# An antibody Fv against the bL12 C-terminal domain

The site poses a problem of charge: its mostly helical surface mixes lysines and an arginine with acidic residues and exposed hydrocarbon, so a binder must pair charges while covering nonpolar side chains. The target is a Planctomycetota protein containing the C-terminal domain of large ribosomal subunit protein bL12. All structures and binding effects here are computed, and only experiments could confirm them.

Target sequence: MRRSPVVRDDSRLERKLDLLLNHLQIGMNEGVNDRIRELMKSGDKLGAIKLYRERTGAGLKEAKDYVEQLSE

Starting Fv: VH: EVQLVESGGGLVQPGGSLRLSCAASGFTISNSYMHWVRQAPGKGLEWVAEFDVEDGDSYYADSVKGRFTISADTSKNTAYLQMNSLRAEDTAVYYCARQPTEEENPDIIDALAYWGQGTLVTVSS VL: DIQMTQSPSSLSASVGDRVTITCRASQSSNIDVAWYQQKPGKAPKLLIYSTKYLLSGVPSRFSGSRSGTDFTLTISSLQPEDFATYYCQQGWKHTWTFGQGTKVEIK

Backbone model:
Amino acid sequence: MRRSPVVRDDSRLERKLDLLLNHLQIGMNEGVNDRIRELMKSGDKLGAIKLYRERTGAGLKEAKDYVEQLSE
Amino acid sequence: EVQLVESGGGLVQPGGSLRLSCAASGFTISNSYMHWVRQAPGKGLEWVAEFDVEDGDSYYADSVKGRFTISADTSKNTAYLQMNSLRAEDTAVYYCARQPTEEENPDIIDALAYWGQGTLVTVSS
Amino acid sequence: DIQMTQSPSSLSASVGDRVTITCRASQSSNIDVAWYQQKPGKAPKLLIYSTKYLLSGVPSRFSGSRSGTDFTLTISSLQPEDFATYYCQQGWKHTWTFGQGTKVEIK
């Protein structure tokens, strides 16, 4: 589906859409992040890394860095 | 068969420089995390540096930041530790070590499964 | 940086004894710990990774565990080849630290 472009209003609308999409993406990922935090709190860092990699396809280094930053 | 062989140790005066080499065989260092760990005579292990050979990222212990540089030459399958402004407290056996790759074992994170036998660096007047 | 304080610094034990070595992390960060064995004149040898998993080929008498910031290496029945110095290690945020070591000596 193609949106009709109205440039002035579209600029404000695009910012609102970006904020909403980011919020929806955060909402879709919060369950995963909560589960990662639970795994880290229980001492299962390997499980947290595997969960992140399963859901994102990330490499081992990226996943390690992510779970460590999330658990600060 | 994975092997790591350190060389380049020796006697050097304070303020001097020395470059250690770690020749790798049985694997290609291109996708490896290479480390140096040192051990002063009669003392415990001290981590020195980490190098992500693929990405070029390096990390250092505070005790050596600004004086030591870890690097690698993939064409020679060799890692290096350039040590400048050497001090008496840098006297140690220096080990080259490596983390397993994701291909070898994706479950091993932040552990050194492969070690050389070390090379002695003595910093003395 | 996260310091790992290892205890005891040394112990004497007999073959067959249960031996317990502890590392305490200086911060409550959720770290993982590796354990190494080192014999005189030799490079360290990895025993346990990710706190509790044995590297392939390591005897099952070795085990690792965690309680809060305390990490424990246990040897359930000490063997003659286990007299060595043991180190814990962590790698949180690319800043690696080792414990000071625990020398296990024959009684």

Binder residues are marked HC (heavy chain) or LC (light chain), numbered sequentially along each chain; unmarked residues are the target's.

## CDR-H3 and CDR-L1

The first step puts arginine in place of HC Asp107, which lies against Leu46 and forms a salt bridge with Lys50. This is predicted to weaken binding. No reliable pose emerges, plausibly because a positive charge now faces the lysine.

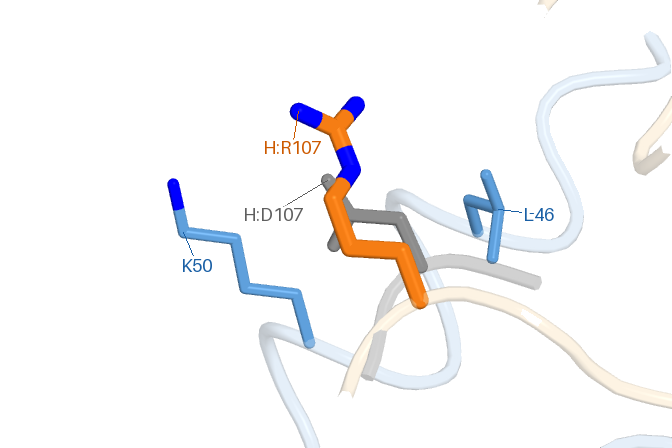
Arginine in place of HC Asp107 near Leu46 and Lys50, with the old side chain gray, the new one orange and target residues blue. Dashes in these pictures mark polar contacts in a single prediction; the discussion ignores those that don't recur across predictions.

Next comes threonine in place of LC Ser29, which has no lasting target contact. Predicted binding is essentially unchanged. Threonine makes no steady contact either, and the serine stays.

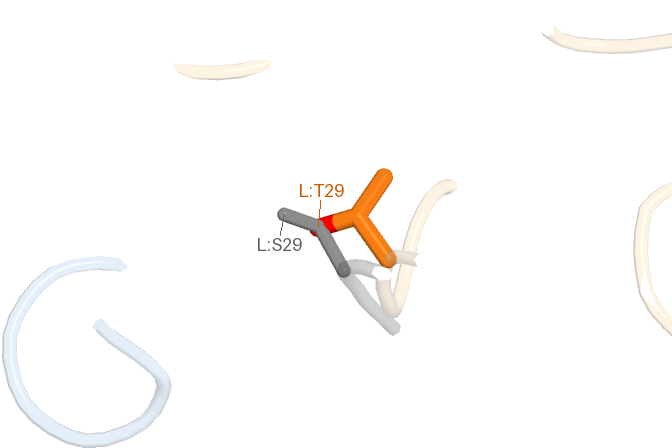
Threonine in place of LC Ser29, with no target residue close enough to draw.

Threonine in place of LC Asp32 alters a residue resting on Lys45. The complex is expected to be about as stable as before. Threonine keeps that contact and HC Ile109 also reaches Lys45, perhaps offsetting contacts lost at Lys61 and Lys64. The replacement is not kept.

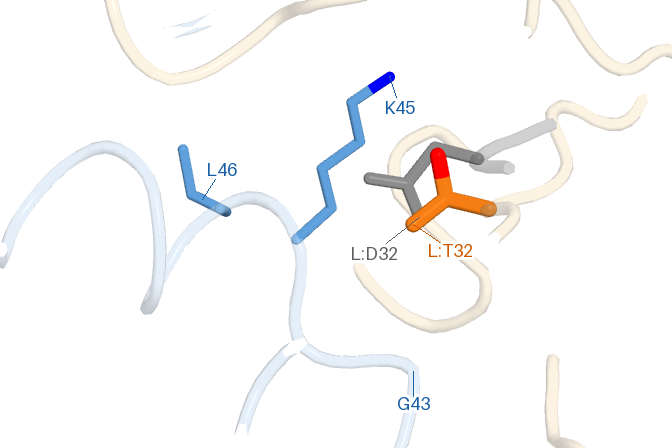
Threonine in place of LC Asp32, with Gly43, Lys45 and Leu46.

Tyrosine in place of HC Asp107 brings a neutral ring to the position beside Leu46 and Lys50. The variant is expected to be a weaker binder. It cannot be placed with confidence, suggesting that charge reversal is not the only problem: losing the carboxylate or adding bulk may suffice.

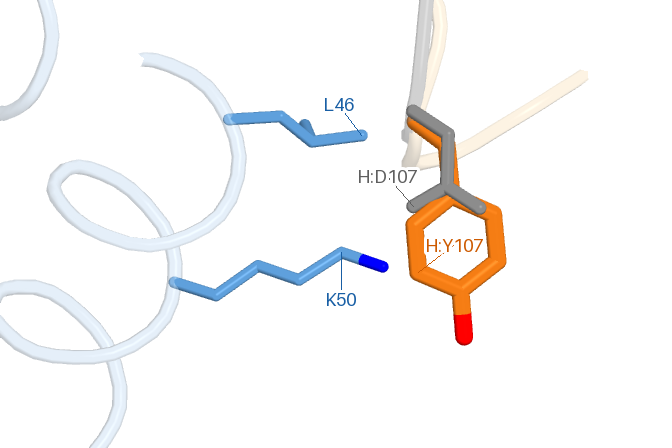
Tyrosine in place of HC Asp107, overlaid on the earlier pose with Leu46 and Lys50.

The following step combines phenylalanine in place of HC Ile109, which sits against Ile49, Leu60 and Lys64, with serine in place of LC Asp32, beside Lys45. Predicted binding hardly moves. The ring covers Lys45, Leu46, Ile49 and Leu60, while serine only grazes Lys45. The patch seems to accept a larger hydrophobe, but neither replacement is retained.

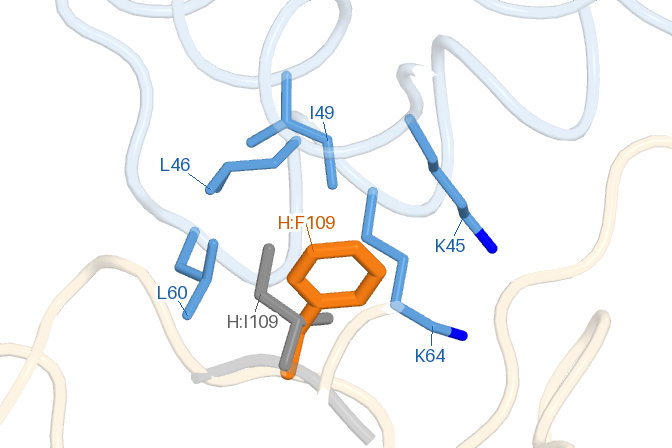
Phenylalanine in place of HC Ile109, with Lys45, Leu46, Ile49, Leu60 and Lys64.

Tyrosine in place of HC Ile108, which brushes Leu60, is paired with glycine in place of HC Ile109, the partner of Ile49, Leu60 and Lys64. Together they are predicted to destabilize the complex severely. No dependable pose remains. Glycine would uncover the hydrophobic patch and tyrosine may crowd the loop, though their effects cannot be separated.

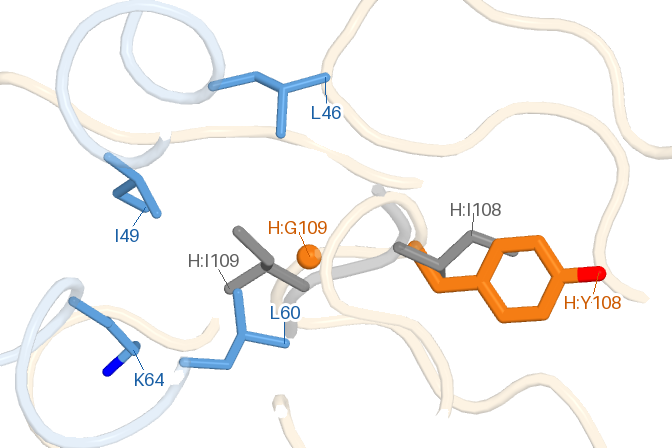
Tyrosine and glycine in place of HC Ile108 and Ile109, overlaid on the earlier pose with Leu46, Ile49, Leu60 and Lys64.

## The surface around Lys61, Lys64 and Met40

In CDR-H1, tryptophan in place of HC Tyr33 enlarges a ring that leans on Lys61. The replacement is predicted to strengthen binding, and this design becomes the running best. Tryptophan keeps the contact, and LC His94 now nestles against Asp65. Closer packing in this region may account for the gain.

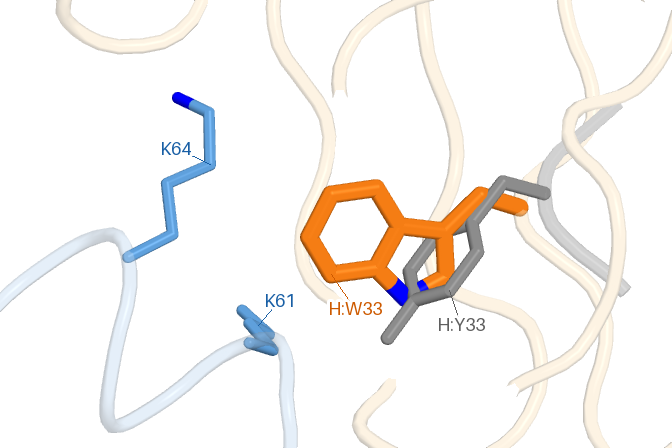
Tryptophan in place of HC Tyr33, with Lys61 and Lys64.

Threonine in place of LC Ser29, still without a steady partner, returns alongside alanine in place of LC Gly91, whose backbone hydrogen-bonds to Lys64. A weaker binder is expected. The hydrogen bond survives and threonine stays unengaged, but LC His94 no longer packs against Asp65. Since threonine alone was neutral earlier, the alanine methyl is the likelier cause, perhaps by disturbing CDR-L3.

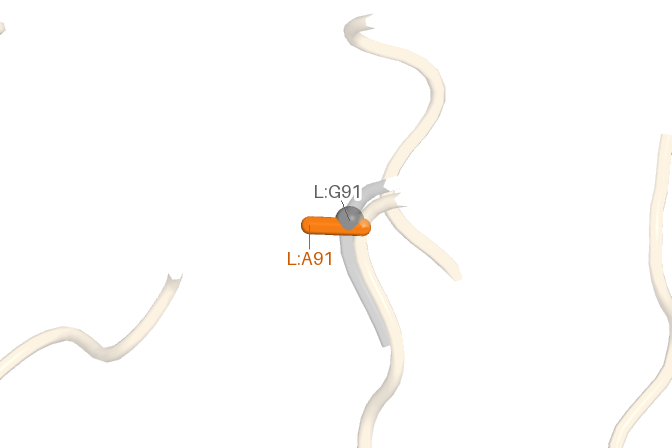
Alanine in place of LC Gly91, with no target residue near enough to show.

Glutamine in place of HC Trp33, against Lys61, comes with glycine in place of HC Asp107, against Leu46 and Lys50. The pair is predicted to weaken binding. Glutamine just reaches Lys61 and glycine skims Leu46 and Leu60, although HC Ile109 gains Lys45 and LC His94 gains Lys61. Losing the Lys50 salt bridge would fit both earlier results at HC 107, but losing the ring may contribute.

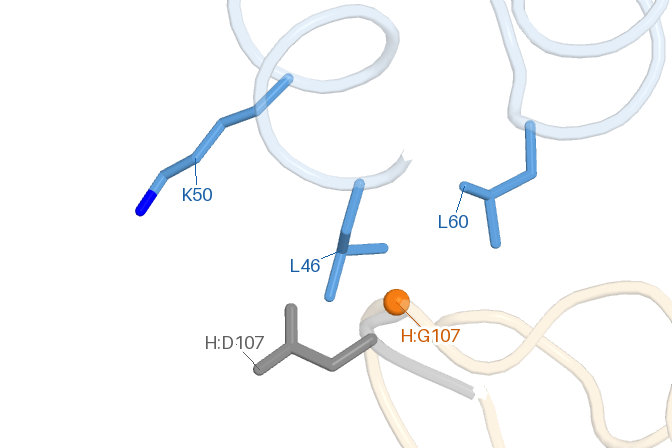
Glycine in place of HC Asp107, with Leu46, Lys50 and Leu60.

Another step joins glutamate in place of HC Trp33, again at Lys61, with leucine in place of LC Asn30, which contacts Met40. These replacements are predicted to stabilize the complex, and both enter the running best. Glutamate touches Lys61 only lightly and leucine has no steady contact, but LC Ile31 now settles against Met40, Gly43 and Lys45. That packing, or extra negative charge near Lys61, could explain the gain; neither replacement is tested alone.

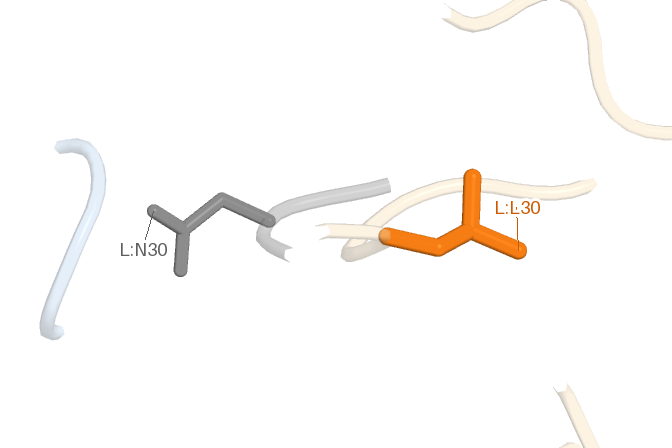
Leucine in place of LC Asn30, with the old binder overlaid on the new pose and no target residue in range.

Asparagine in place of LC His94 exchanges a ring that contacts Lys61 and hydrogen-bonds to Asp65. No appreciable change in binding is predicted. Asparagine hydrogen-bonds to Lys64 and Asp65, while Lys61 gains a hydrogen bond from HC Tyr59 and loses its salt bridge to HC Asp55. The trade appears even, and histidine remains.

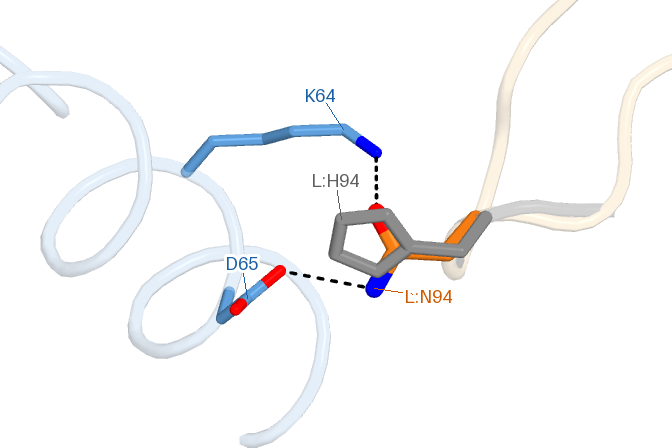
Asparagine in place of LC His94, with Lys64, Asp65 and the old binder overlaid on the new pose.

HC Asp110 forms salt bridges with Lys45 and Lys64, despite lying near Glu68, and LC Ile31 fits against Met40, Gly43 and Lys45. With arginine in place of the aspartate and tryptophan in place of the isoleucine, the design is expected to be a far weaker binder. Its pose is unresolved. Repulsion by the lysines, crowding by the indole, or both could be responsible.

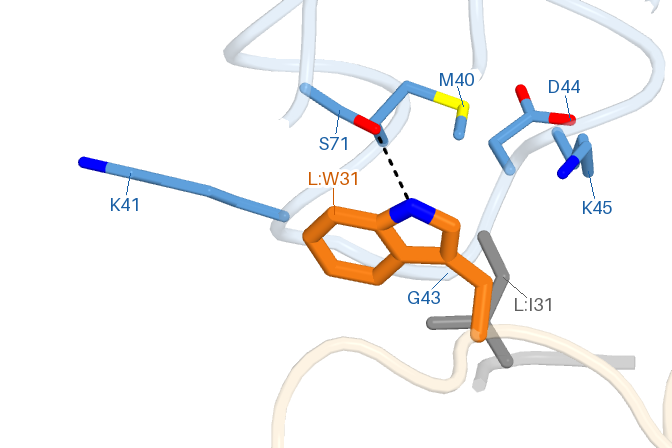
Tryptophan in place of LC Ile31, with Met40, Lys41, Gly43, Asp44, Lys45 and Ser71.

Glycine in place of LC Asp32 removes a side chain that by now only grazes Lys45. This is predicted to strengthen binding and is carried into the running best. Glycine makes faint contact with Gly43, and the pose shifts: HC Glu54 pairs with Lys61, the LC Ser29 backbone hydrogen-bonds to Ser71, and LC Ile31 reaches Val67. HC Asp57 loses Lys61, and HC Ile109 loses Ile49. Threonine and serine brought no gain in the starting design, so glycine's small size or flexibility may permit the shift.

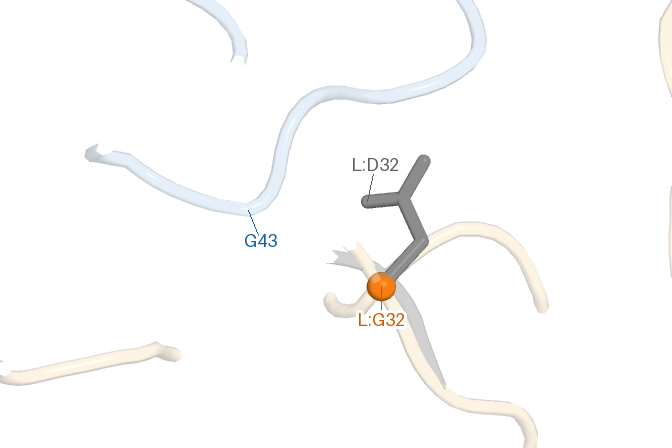
Glycine in place of LC Asp32, with Gly43 and the old binder overlaid on the new pose.

## CDR-H2, CDR-H3 and the light-chain edge

Aspartate in place of HC Glu54 shortens a salt-bridge partner of Lys61. Predicted stability stays about level. Aspartate makes no lasting contact, but neighbouring acids probably still satisfy the lysine. Glutamate is retained.

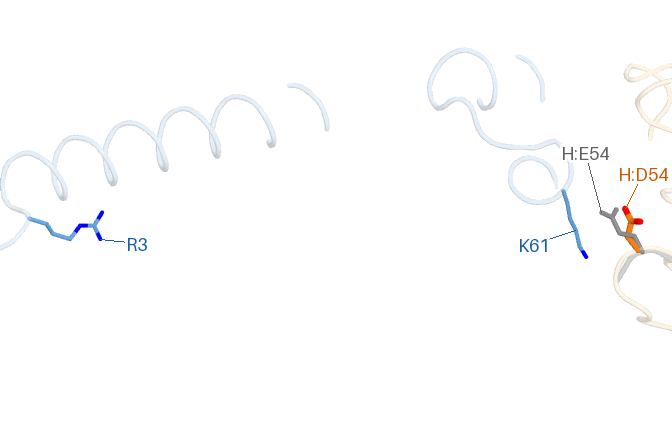
Aspartate in place of HC Glu54, with Arg3 and Lys61.

Asparagine in place of HC Gly56, which has no steady contact, accompanies methionine in place of HC Glu102, which pairs with Arg53 and rests on Leu60. The combination is predicted to destabilize the complex greatly. No credible pose is found. Methionine cannot form the salt bridge, a likely cost, though asparagine might also strain CDR-H2.

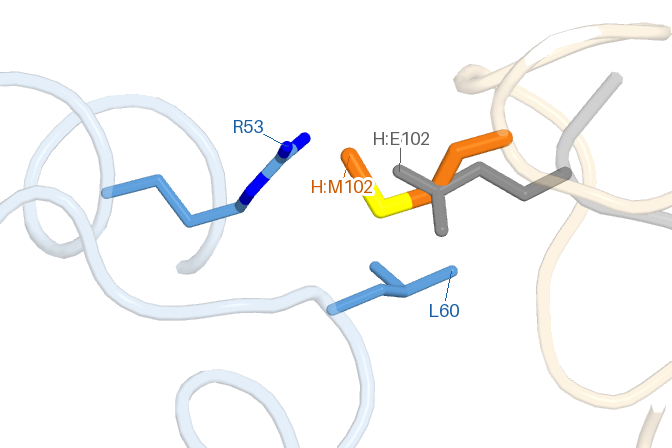
Methionine in place of HC Glu102, with Arg53 and Leu60.

Arginine in place of LC Ser29, whose backbone hydrogen-bonds to Ser71, is combined with lysine in place of LC Thr51, which sits against Gly43 and hydrogen-bonds to its backbone. A much weaker binder is expected. The pose becomes uncertain, possibly because long cationic side chains fit poorly against this lysine-rich target; either could be at fault.

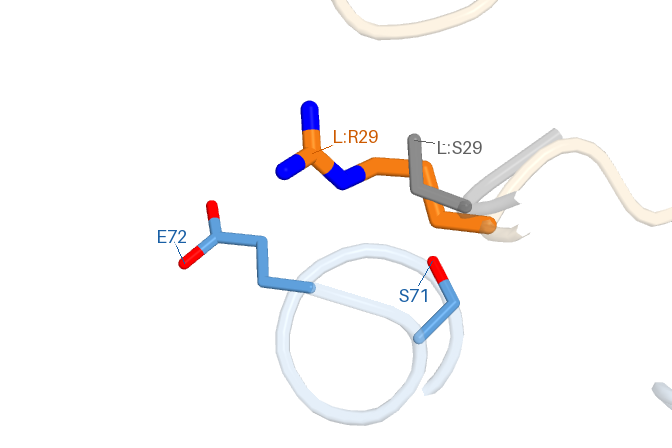
Arginine in place of LC Ser29, overlaid on the earlier pose with Ser71 and Glu72.

## What the site asks of a binder

The best design overall carries HC Glu33, LC Leu30 and LC Gly32. It has a confidently modelled interface and is expected to be a far stronger binder than the starting Fv.

Final Fv: VH: EVQLVESGGGLVQPGGSLRLSCAASGFTISNSEMHWVRQAPGKGLEWVAEFDVEDGDSYYADSVKGRFTISADTSKNTAYLQMNSLRAEDTAVYYCARQPTEEENPDIIDALAYWGQGTLVTVSS VL: DIQMTQSPSSLSASVGDRVTITCRASQSSLIGVAWYQQKPGKAPKLLIYSTKYLLSGVPSRFSGSRSGTDFTLTISSLQPEDFATYYCQQGWKHTWTFGQGTKVEIK

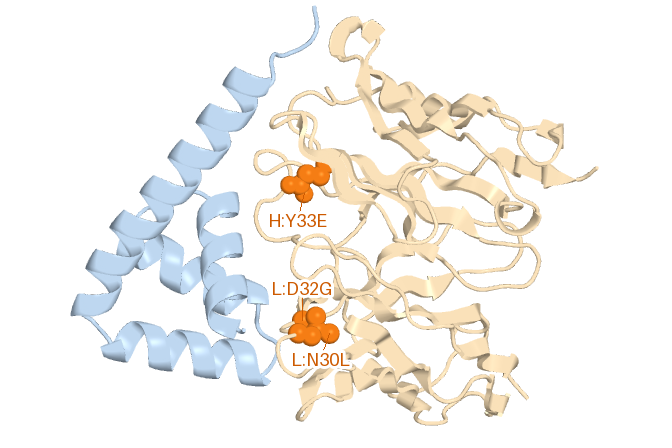
The final complex, with the target pale blue, the binder pale orange and side chains that differ from the start as orange spheres.

The predictions favor an acidic heavy chain: HC Glu102 facing Arg53, HC Asp107 facing Lys50, HC Asp110 between Lys45 and Lys64, and HC Asp52, Glu54 and Asp55 around Lys61. They also favor a hydrophobe at HC 109 over Leu60, isoleucine at LC 31 against Met40 and Val67, and glycine at LC 32 and probably LC 91. At HC 33, tryptophan and glutamate each appear in improved designs.

In the final model, LC Thr51, Lys52, Tyr53 and framework Arg66 supply polar contacts from Met40 to Asp44, while LC Trp92 and Lys93 cover Glu68 and Glu72. Of these, only LC Thr51 is varied, and never alone.

The predictions argue against removing the CDR-H3 acids, adding positive charge near the target's lysines, stripping the side chain from HC 109, or adding bulk at LC 31 and LC 51. Only the warning about HC Asp107 rests on single replacements; the others are inferred from pairs.